Designing a helical minibinder against the sporulation lipoprotein YhcN/YlaJ

A surface that mixes aromatic rings with charged side chains poses a double problem: a binder must shield the rings from water while leaving the charges solvated or suitably paired. The sporulation lipoprotein YhcN/YlaJ of Sporosarcina presents such a site, here to a minibinder of 77 residues. All structures described, and every gain, loss or lack of change, are computational estimates rather than measurements.

Target sequence: MNKNSSITVYFYKKEEKSIRNVALFFIIILTLLGCNRLENGVHIYNNSTATSEQAEEIFSRDDRLVSSNAIFNDNKIISGVTVKTFSRFRKEKIEKDLKKKLKEAYPEFEIVVSADNKIVHMTSKLIQDKDDKNLGKELKAIVSLLKEET

Starting binder: SPFSVEEQYAIFYALELALDQFNNSILASANAVDNMNSPEKEKLKKAVSRAFDFARDIEPKLKEFLEKIEEEDAAEQ

In silico complex, binder last:
């Protein structure tokens, strides 16, 4: 039995580290359970007057991508793309290439393309929710986040 | 470095794949948190946001690691 104050402090610190280690263990377990929930392919929510067919073709033809999300709202296109593992260091080039192709197809649109996984998640959620009422507000939040991260 | 150039390349490629799996785990966690009905939801969303930032911030370190391997490789030629 450990009854002195030095041992009590040791067990208190050990308990704190154990909680952090349990959190890391849950993350590892989620990985091992194959929680690869990223859906391959092109996912577009079109809340604009333009056709999104050209964007679908642009994204689907790019072999550097695992998946693509795009939201058309008024005169804006906000896109989150997942780049293949071994194209990781080409993210900036891929973002610029896609923005250029989209600008060619949609010259009157303001276009944002991001390969940041936080943006991919945010765009995926907006596509799933399909909440027209808050879409403009949520897209402004994404743009603000991108300015903060740059 | 205790590792040869070839060993350093192998370690680098293993870390690239591990980071990919770590990002997939964060995304799965983000989806799970978004579907929660719990008072802890907002705390967990912030934790997920920090995890995304942590994973993103590893990328330039991996790039620097690769560049140093390439420099050492070139010097051994």
């Amino acid at each position: 039995m450990n009854k002195n104050s030095s041992i009590t402090v040791y067990f208190y610190k050990k308990e704190e580290k154990s909680i952090r280690n349990v959190a890391l263990f849950f993350i590892i377990i989620l990985t091992l359970l194959g929680c690869n929930r990223l859906e391959n392919g092109v996912h577009i929510y079109n809340n604009s007057t333009a056709t999104s067919e050209q964007a679908e073709e642009i994204f689907s033809r790019d072999d550097r991508l695992v998946s693509s999300n795009a939201i058309f709202n008024d005169n804006k296109i906000i896109s989150g793309v997942t780049v293949k593992t071994f194209s990781r260091f080409r993210k900036e080039k891929i973002e610029k290439d896609l923005k250029k192709k989209l600008k060619e197809a949609y010259p009157e649109f303001e276009i944002v393309v991001s390969a940041d996984n936080k943006i991919v998640h945010m765009t995926s959620k907006l596509i799933q929710d399909k909440d027209d009422k808050n879409l403009g507000k949520e897209l402004k939040a994404i743009v603000s986040l991108l300015k903060e991260e740059t | 470095s205790p590792f040869s150039v070839e060993e350093q390349y192998a370690i680098f490629y293993a870390l690239e794949l591990a980071l990919d799996q770590f990002n997939n785990s964060i995304l799965a966690s983000a989806n799970a948190v978004d579907n929660m009905n719990s008072p802890e939801k907002e705390k967990l969303k912030k934790a997920v946001s920090r995890a995304f930032d942590f994973a993103r911030d590893i990328e330039p370190k991996l790039k620097e690691f690769l560049e140093k391997i390439e420099e050492e490789d070139a010097a051994e030629q």

At the outset, binder F12, L62, K63 and L66 surround target F89, while binder Y13 and L17 cover target F86. Binder E16, D20 and N23 make polar contacts with target R88, T85 and N117, respectively. Further along, the binder's first helix meets target H121, and its second helix forms salt bridges with target K91, D116, K118 and E149.

The first design, N23S, is predicted to bind more weakly than the start. The shorter side chain in the first helix loses its hydrogen bond to target N117. The binder also shifts, separating its E16 from target R88 and its L27 from target L38, so the cost may extend beyond one bond.

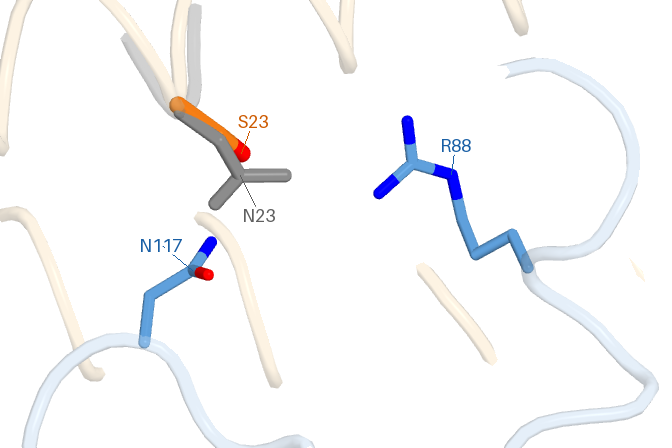
N23S beside target R88 and N117, with the old side chain in gray, the new in orange and target residues in blue. Only one of the repeated predictions is pictured each time, with dashes for its possible hydrogen bonds; the text counts only contacts that most of the models share.

S25A leaves the ranking essentially unchanged. This first-helix serine only grazes target T31, and alanine makes no lasting contact, so there seems little to gain or lose.

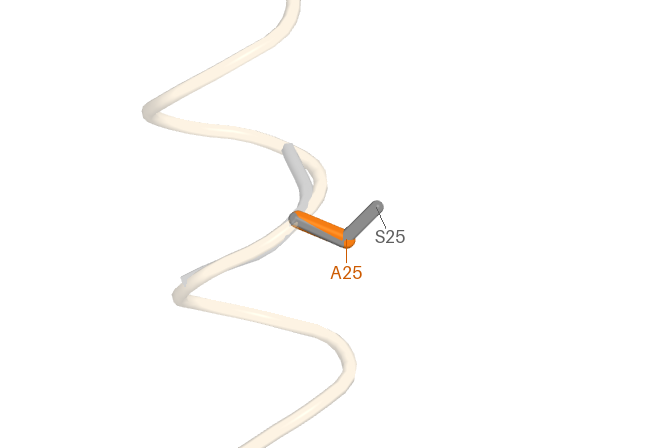
S25A, with the old binder overlaid on the new pose and no target residue near enough to draw.

With S25M, the design again ranks level with the start. Methionine is long enough to rest against target I29, but the binder moves and its L17 leaves target F86. One hydrophobic contact may simply offset the other.

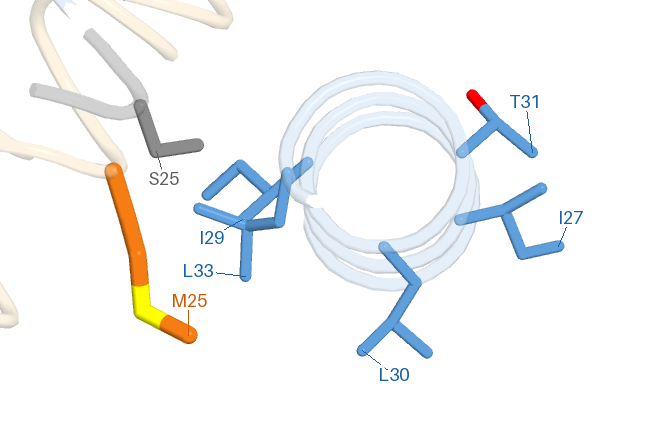
S25M with target I27, I29, L30, T31 and L33.

L19V/E59P is predicted to destabilize the complex. Both positions still touch target R88 in a shifted pose, but proline cannot keep the glutamate's salt bridge to target K91. Proline and valine are also poorer helix formers than the residues they replace, so either could contribute.

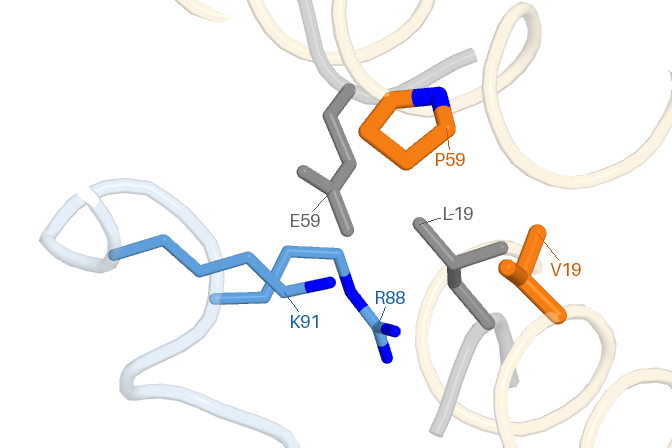
L19V and E59P near target R88 and K91.

The pair N24D/L66E ranks worse than the start. Position 24, formerly just brushing target N36, gains a salt bridge to target R37, while position 66 in the second helix nearly loses target F89 and the binder repositions. The new ion pair may not repay the lost packing, although the two effects are not separated.

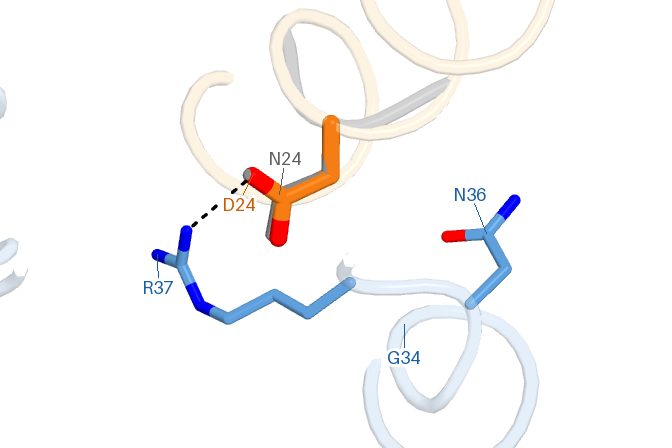
N24D with target G34, N36 and R37, the old binder overlaid on the new pose.

L19F/Q21H/F22W/D53N is predicted to bind far worse. Originally, binder L19 lies against target R88 and binder D53 pairs with target K118, whereas positions 21 and 22 have no stable partners. The variant cannot be placed reliably, so added bulk on the first helix and a lost charge on the second are only possible causes.

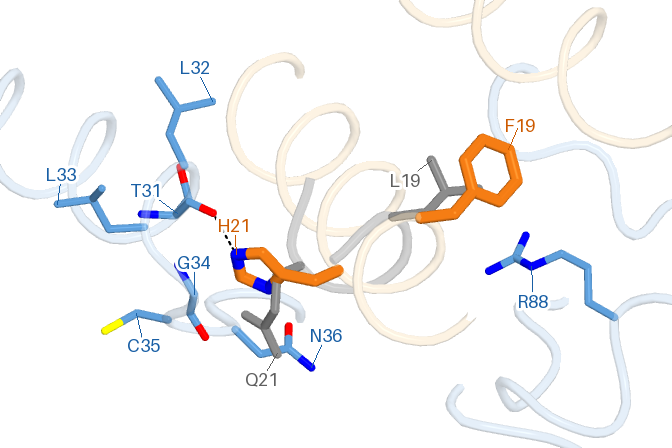
L19F and Q21H with target residues T31 through N36 and R88.

For D20S/N31Y/R56E, predicted binding is much weaker, and no trustworthy arrangement emerges. The original residues hydrogen-bond to target T85 and H121 and form salt bridges with target D116 and E149. Reversing the charge at position 56 plausibly repels those two acids, but its share of the loss is unknown.

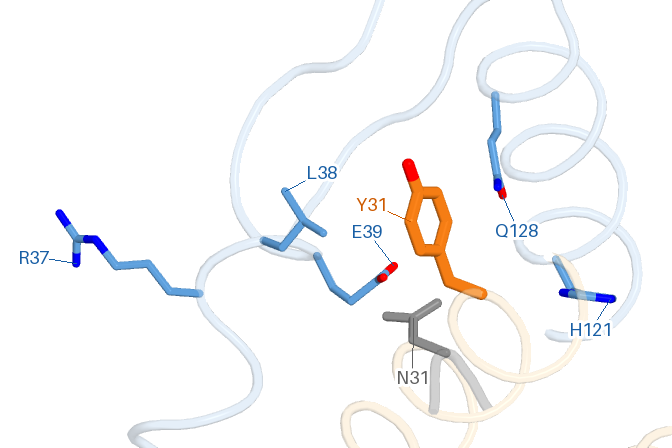
N31Y among target R37, L38, E39, H121 and Q128.

E16K/Q21Y/D34L/S49E also ranks far worse. It puts a positive charge where binder E16 pairs with target R88, enlarges the unengaged position 21, and replaces hydrogen-bond partners of target H121 and K118. The new geometry is too uncertain to interpret, and the starting binder remains the best design so far.

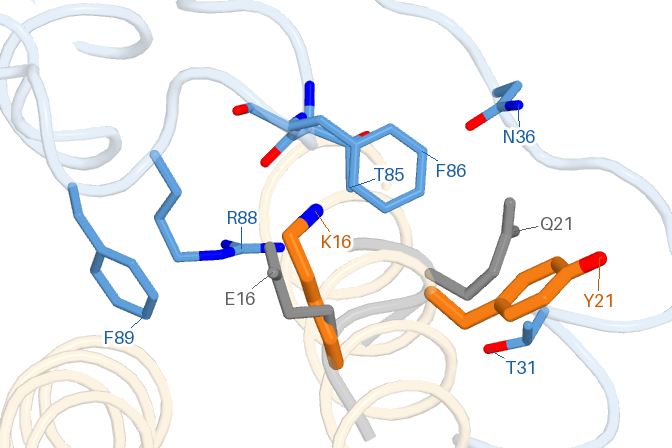
E16K and Q21Y overlaid on the earlier pose, with target T31, N36, T85, F86, R88 and F89.

L27M/E59D/K63A is predicted to bind more tightly and becomes the best design so far. Leucine at position 27 touches target L38 and H121, whereas flexible methionine settles against target N117, V120 and H121 as the binder shifts. Binder N23 also gains packing against target N117. Aspartate at 59 preserves the bridge to target K91, and alanine at 63 gives up contact with target F89. The methionine's fit is an attractive explanation, though it is never tested alone.

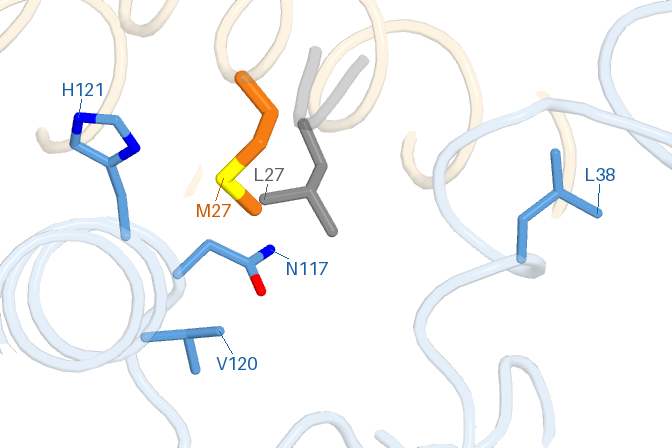
L27M with target L38, N117, V120 and H121.

Added to that design, E16L/L19N/D20S/L66Y ranks better, and all four mutations are carried forward. Positions 16 and 20, both now salt-bridged to target R88, lose their charges. In exchange, binder L16 lies against target F86 and F89, and binder S20 retains the hydrogen bond to target T85. Position 19 loses a marginal contact, while tyrosine at 66 stays on target F89. Covering the aromatic rings may be worth more here than the two ion pairs.

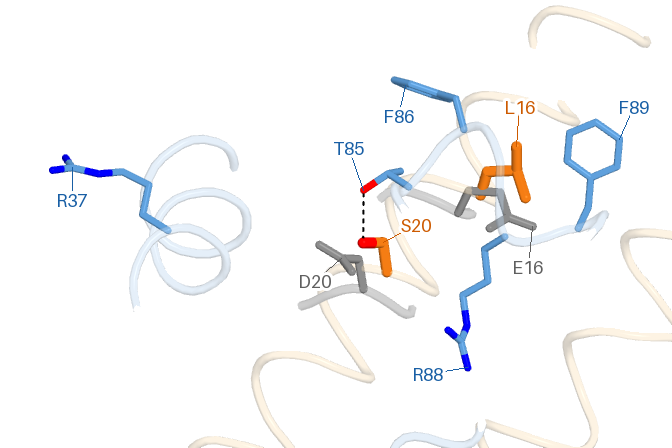
E16L and D20S with target R37, T85, F86, R88 and F89.

P60K is predicted to stabilize the complex further and is kept. Neither residue holds a contact with the target, and binder R56 and D59 lose some packing, so the interface does not explain the gain. Removing a proline may make the second helix more regular by restoring a backbone hydrogen-bond donor.

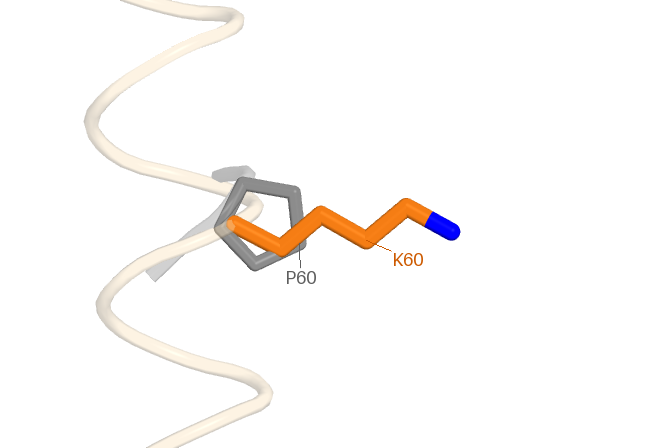
P60K, with no target residue close enough to show.

N37E makes no appreciable difference to predicted binding and is not retained. This loop position has no persistent target partner before or after, although binder F52 picks up contact with target H121.

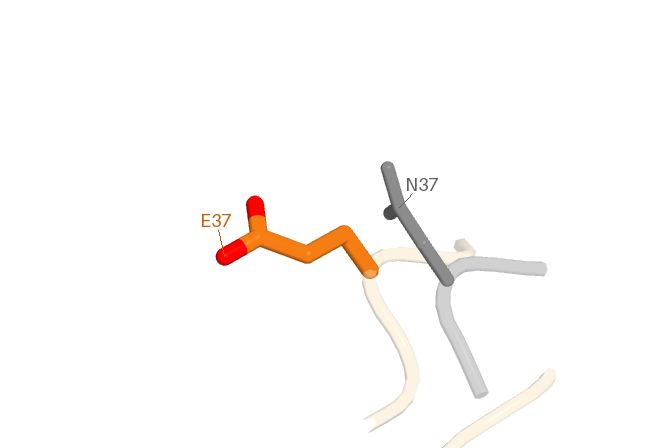
N37E, with no target residue within drawing distance.

S20N/Y66E ranks about the same as the best design so far, which stays in place. Asparagine keeps the hydrogen bond to target T85, and glutamate still leans on target F89, presumably through its methylene groups. Binder L17 and F52 gain packing on target F86 and H121, respectively. In this setting, position 66 does not appear to need a ring.

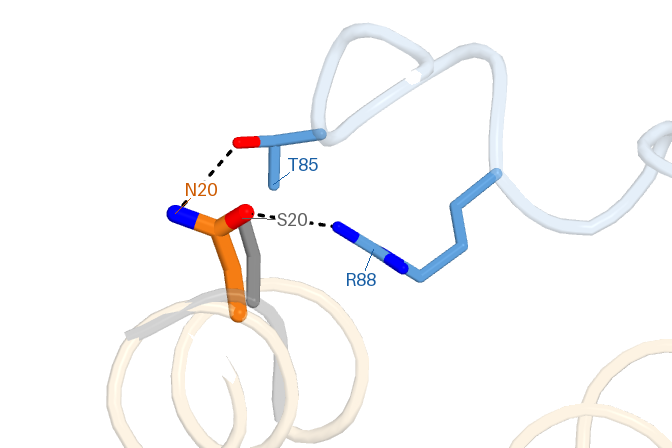
S20N beside target T85 and R88.

The design with F12A/L17V/R56K is predicted to bind worse. Lysine preserves the salt bridges to target D116 and E149, and valine gains contact with target F86, but alanine at 12 scarcely reaches target F89. Loss of the phenylalanine's ring packing is a likely cause, despite added contacts from binder Y13 and L16, though no mutation is isolated.

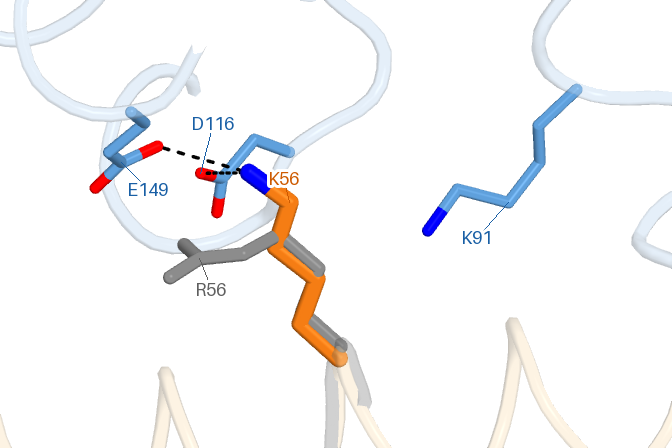
R56K with target K91, D116 and E149.

N23S/S25A is predicted to bind better, and both mutations are adopted. Position 23 trades its hydrogen bond with target N117 for one with target R88, while position 25 stays out of contact. Binder S20 and D59 also close against target R88, and binder F52 against target H121. In the starting binder, N23S ranks worse and S25A is neutral, so context matters. Perhaps removing the acids at 16 and 20 frees the arginine for a new partner, with alanine supporting the helix.

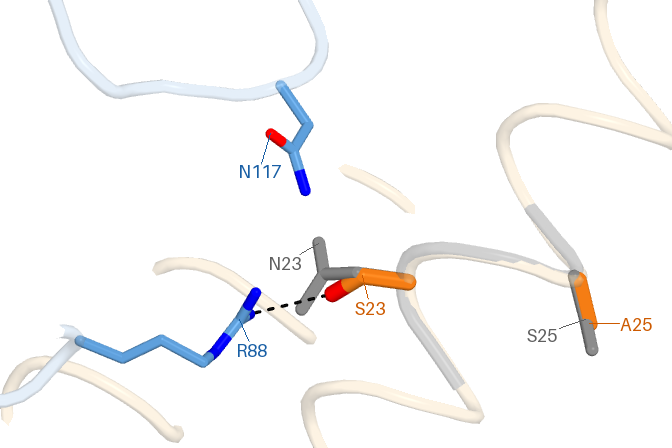
N23S and S25A with target R88 and N117, the old binder overlaid on the new pose.

P2E/L16A ranks worse than this new best. Loop position 2 is unengaged with either residue. At 16, leucine covers target F86 and F89, whereas alanine only skims target T85, F86 and R88, suggesting that lost hydrophobic bulk is the main cost.

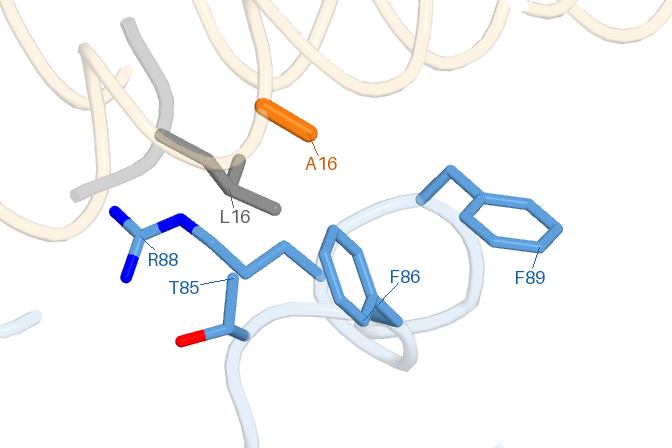
L16A with target T85, F86, R88 and F89.

S20E/F52D is predicted to bind far more weakly, with no dependable placement of the binder. Beforehand, binder S20 fits against target T85 and R88, and binder F52 against target N117, K118 and H121. Glutamate may be too long for the first site, and aspartate cannot supply a ring's broad surface at the second; either or both could be responsible.

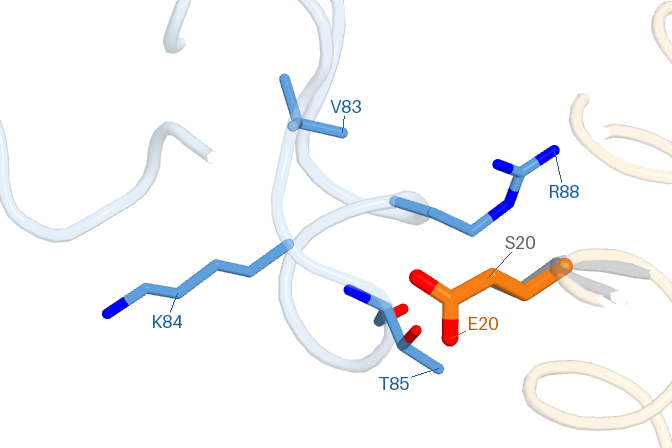
S20E overlaid on the earlier pose, with target V83, K84, T85 and R88.

The best design overall carries E16L/L19N/D20S/N23S/S25A/L27M/E59D/P60K/K63A/L66Y. It ranks far better than the start, and its interface is predicted with confidence.

Final binder: SPFSVEEQYAIFYALLLANSQFSNAIMASANAVDNMNSPEKEKLKKAVSRAFDFARDIDKKLAEFYEKIEEEDAAEQ

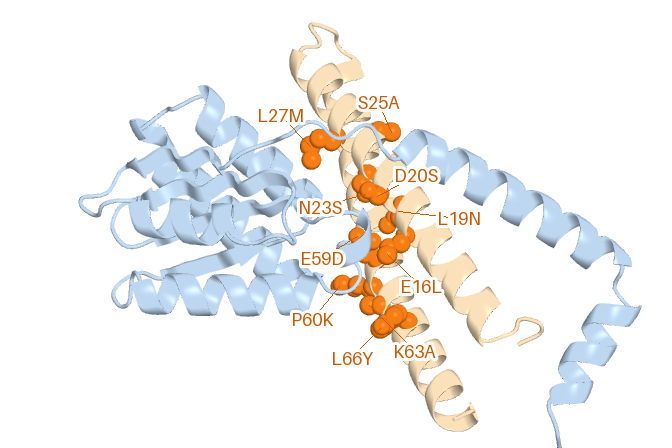
The whole final complex, with the target in pale blue, the binder in pale orange and side chains that differ from the start as orange spheres.

The predictions favor a binder that covers target F86 and F89 with substantial nonpolar surfaces, supplied by F12, Y13 and L16, with support from a more tolerant position 66. At the other end, they favor binder M27 and F52 around target N117 and H121, bordered by hydrogen bonds from binder N31 and D34. Between these patches, small polar residues at 20 and 23 suit target T85 and R88, although asparagine is tolerated at 20 and serine at 23 is favored only alongside other changes.

The preferred second helix matches charges, pairing binder D53 with target K118, binder R56 with target D116 and E149, and binder D59 with target R88 and K91. The predictions argue against proline at 59 or 60, alanine at 12 or 16, lysine at 16, glutamate at 20, and acids at 52 or 56. Apart from proline at 60, these cautions come from combined mutations, so each remains an inference about the individual position.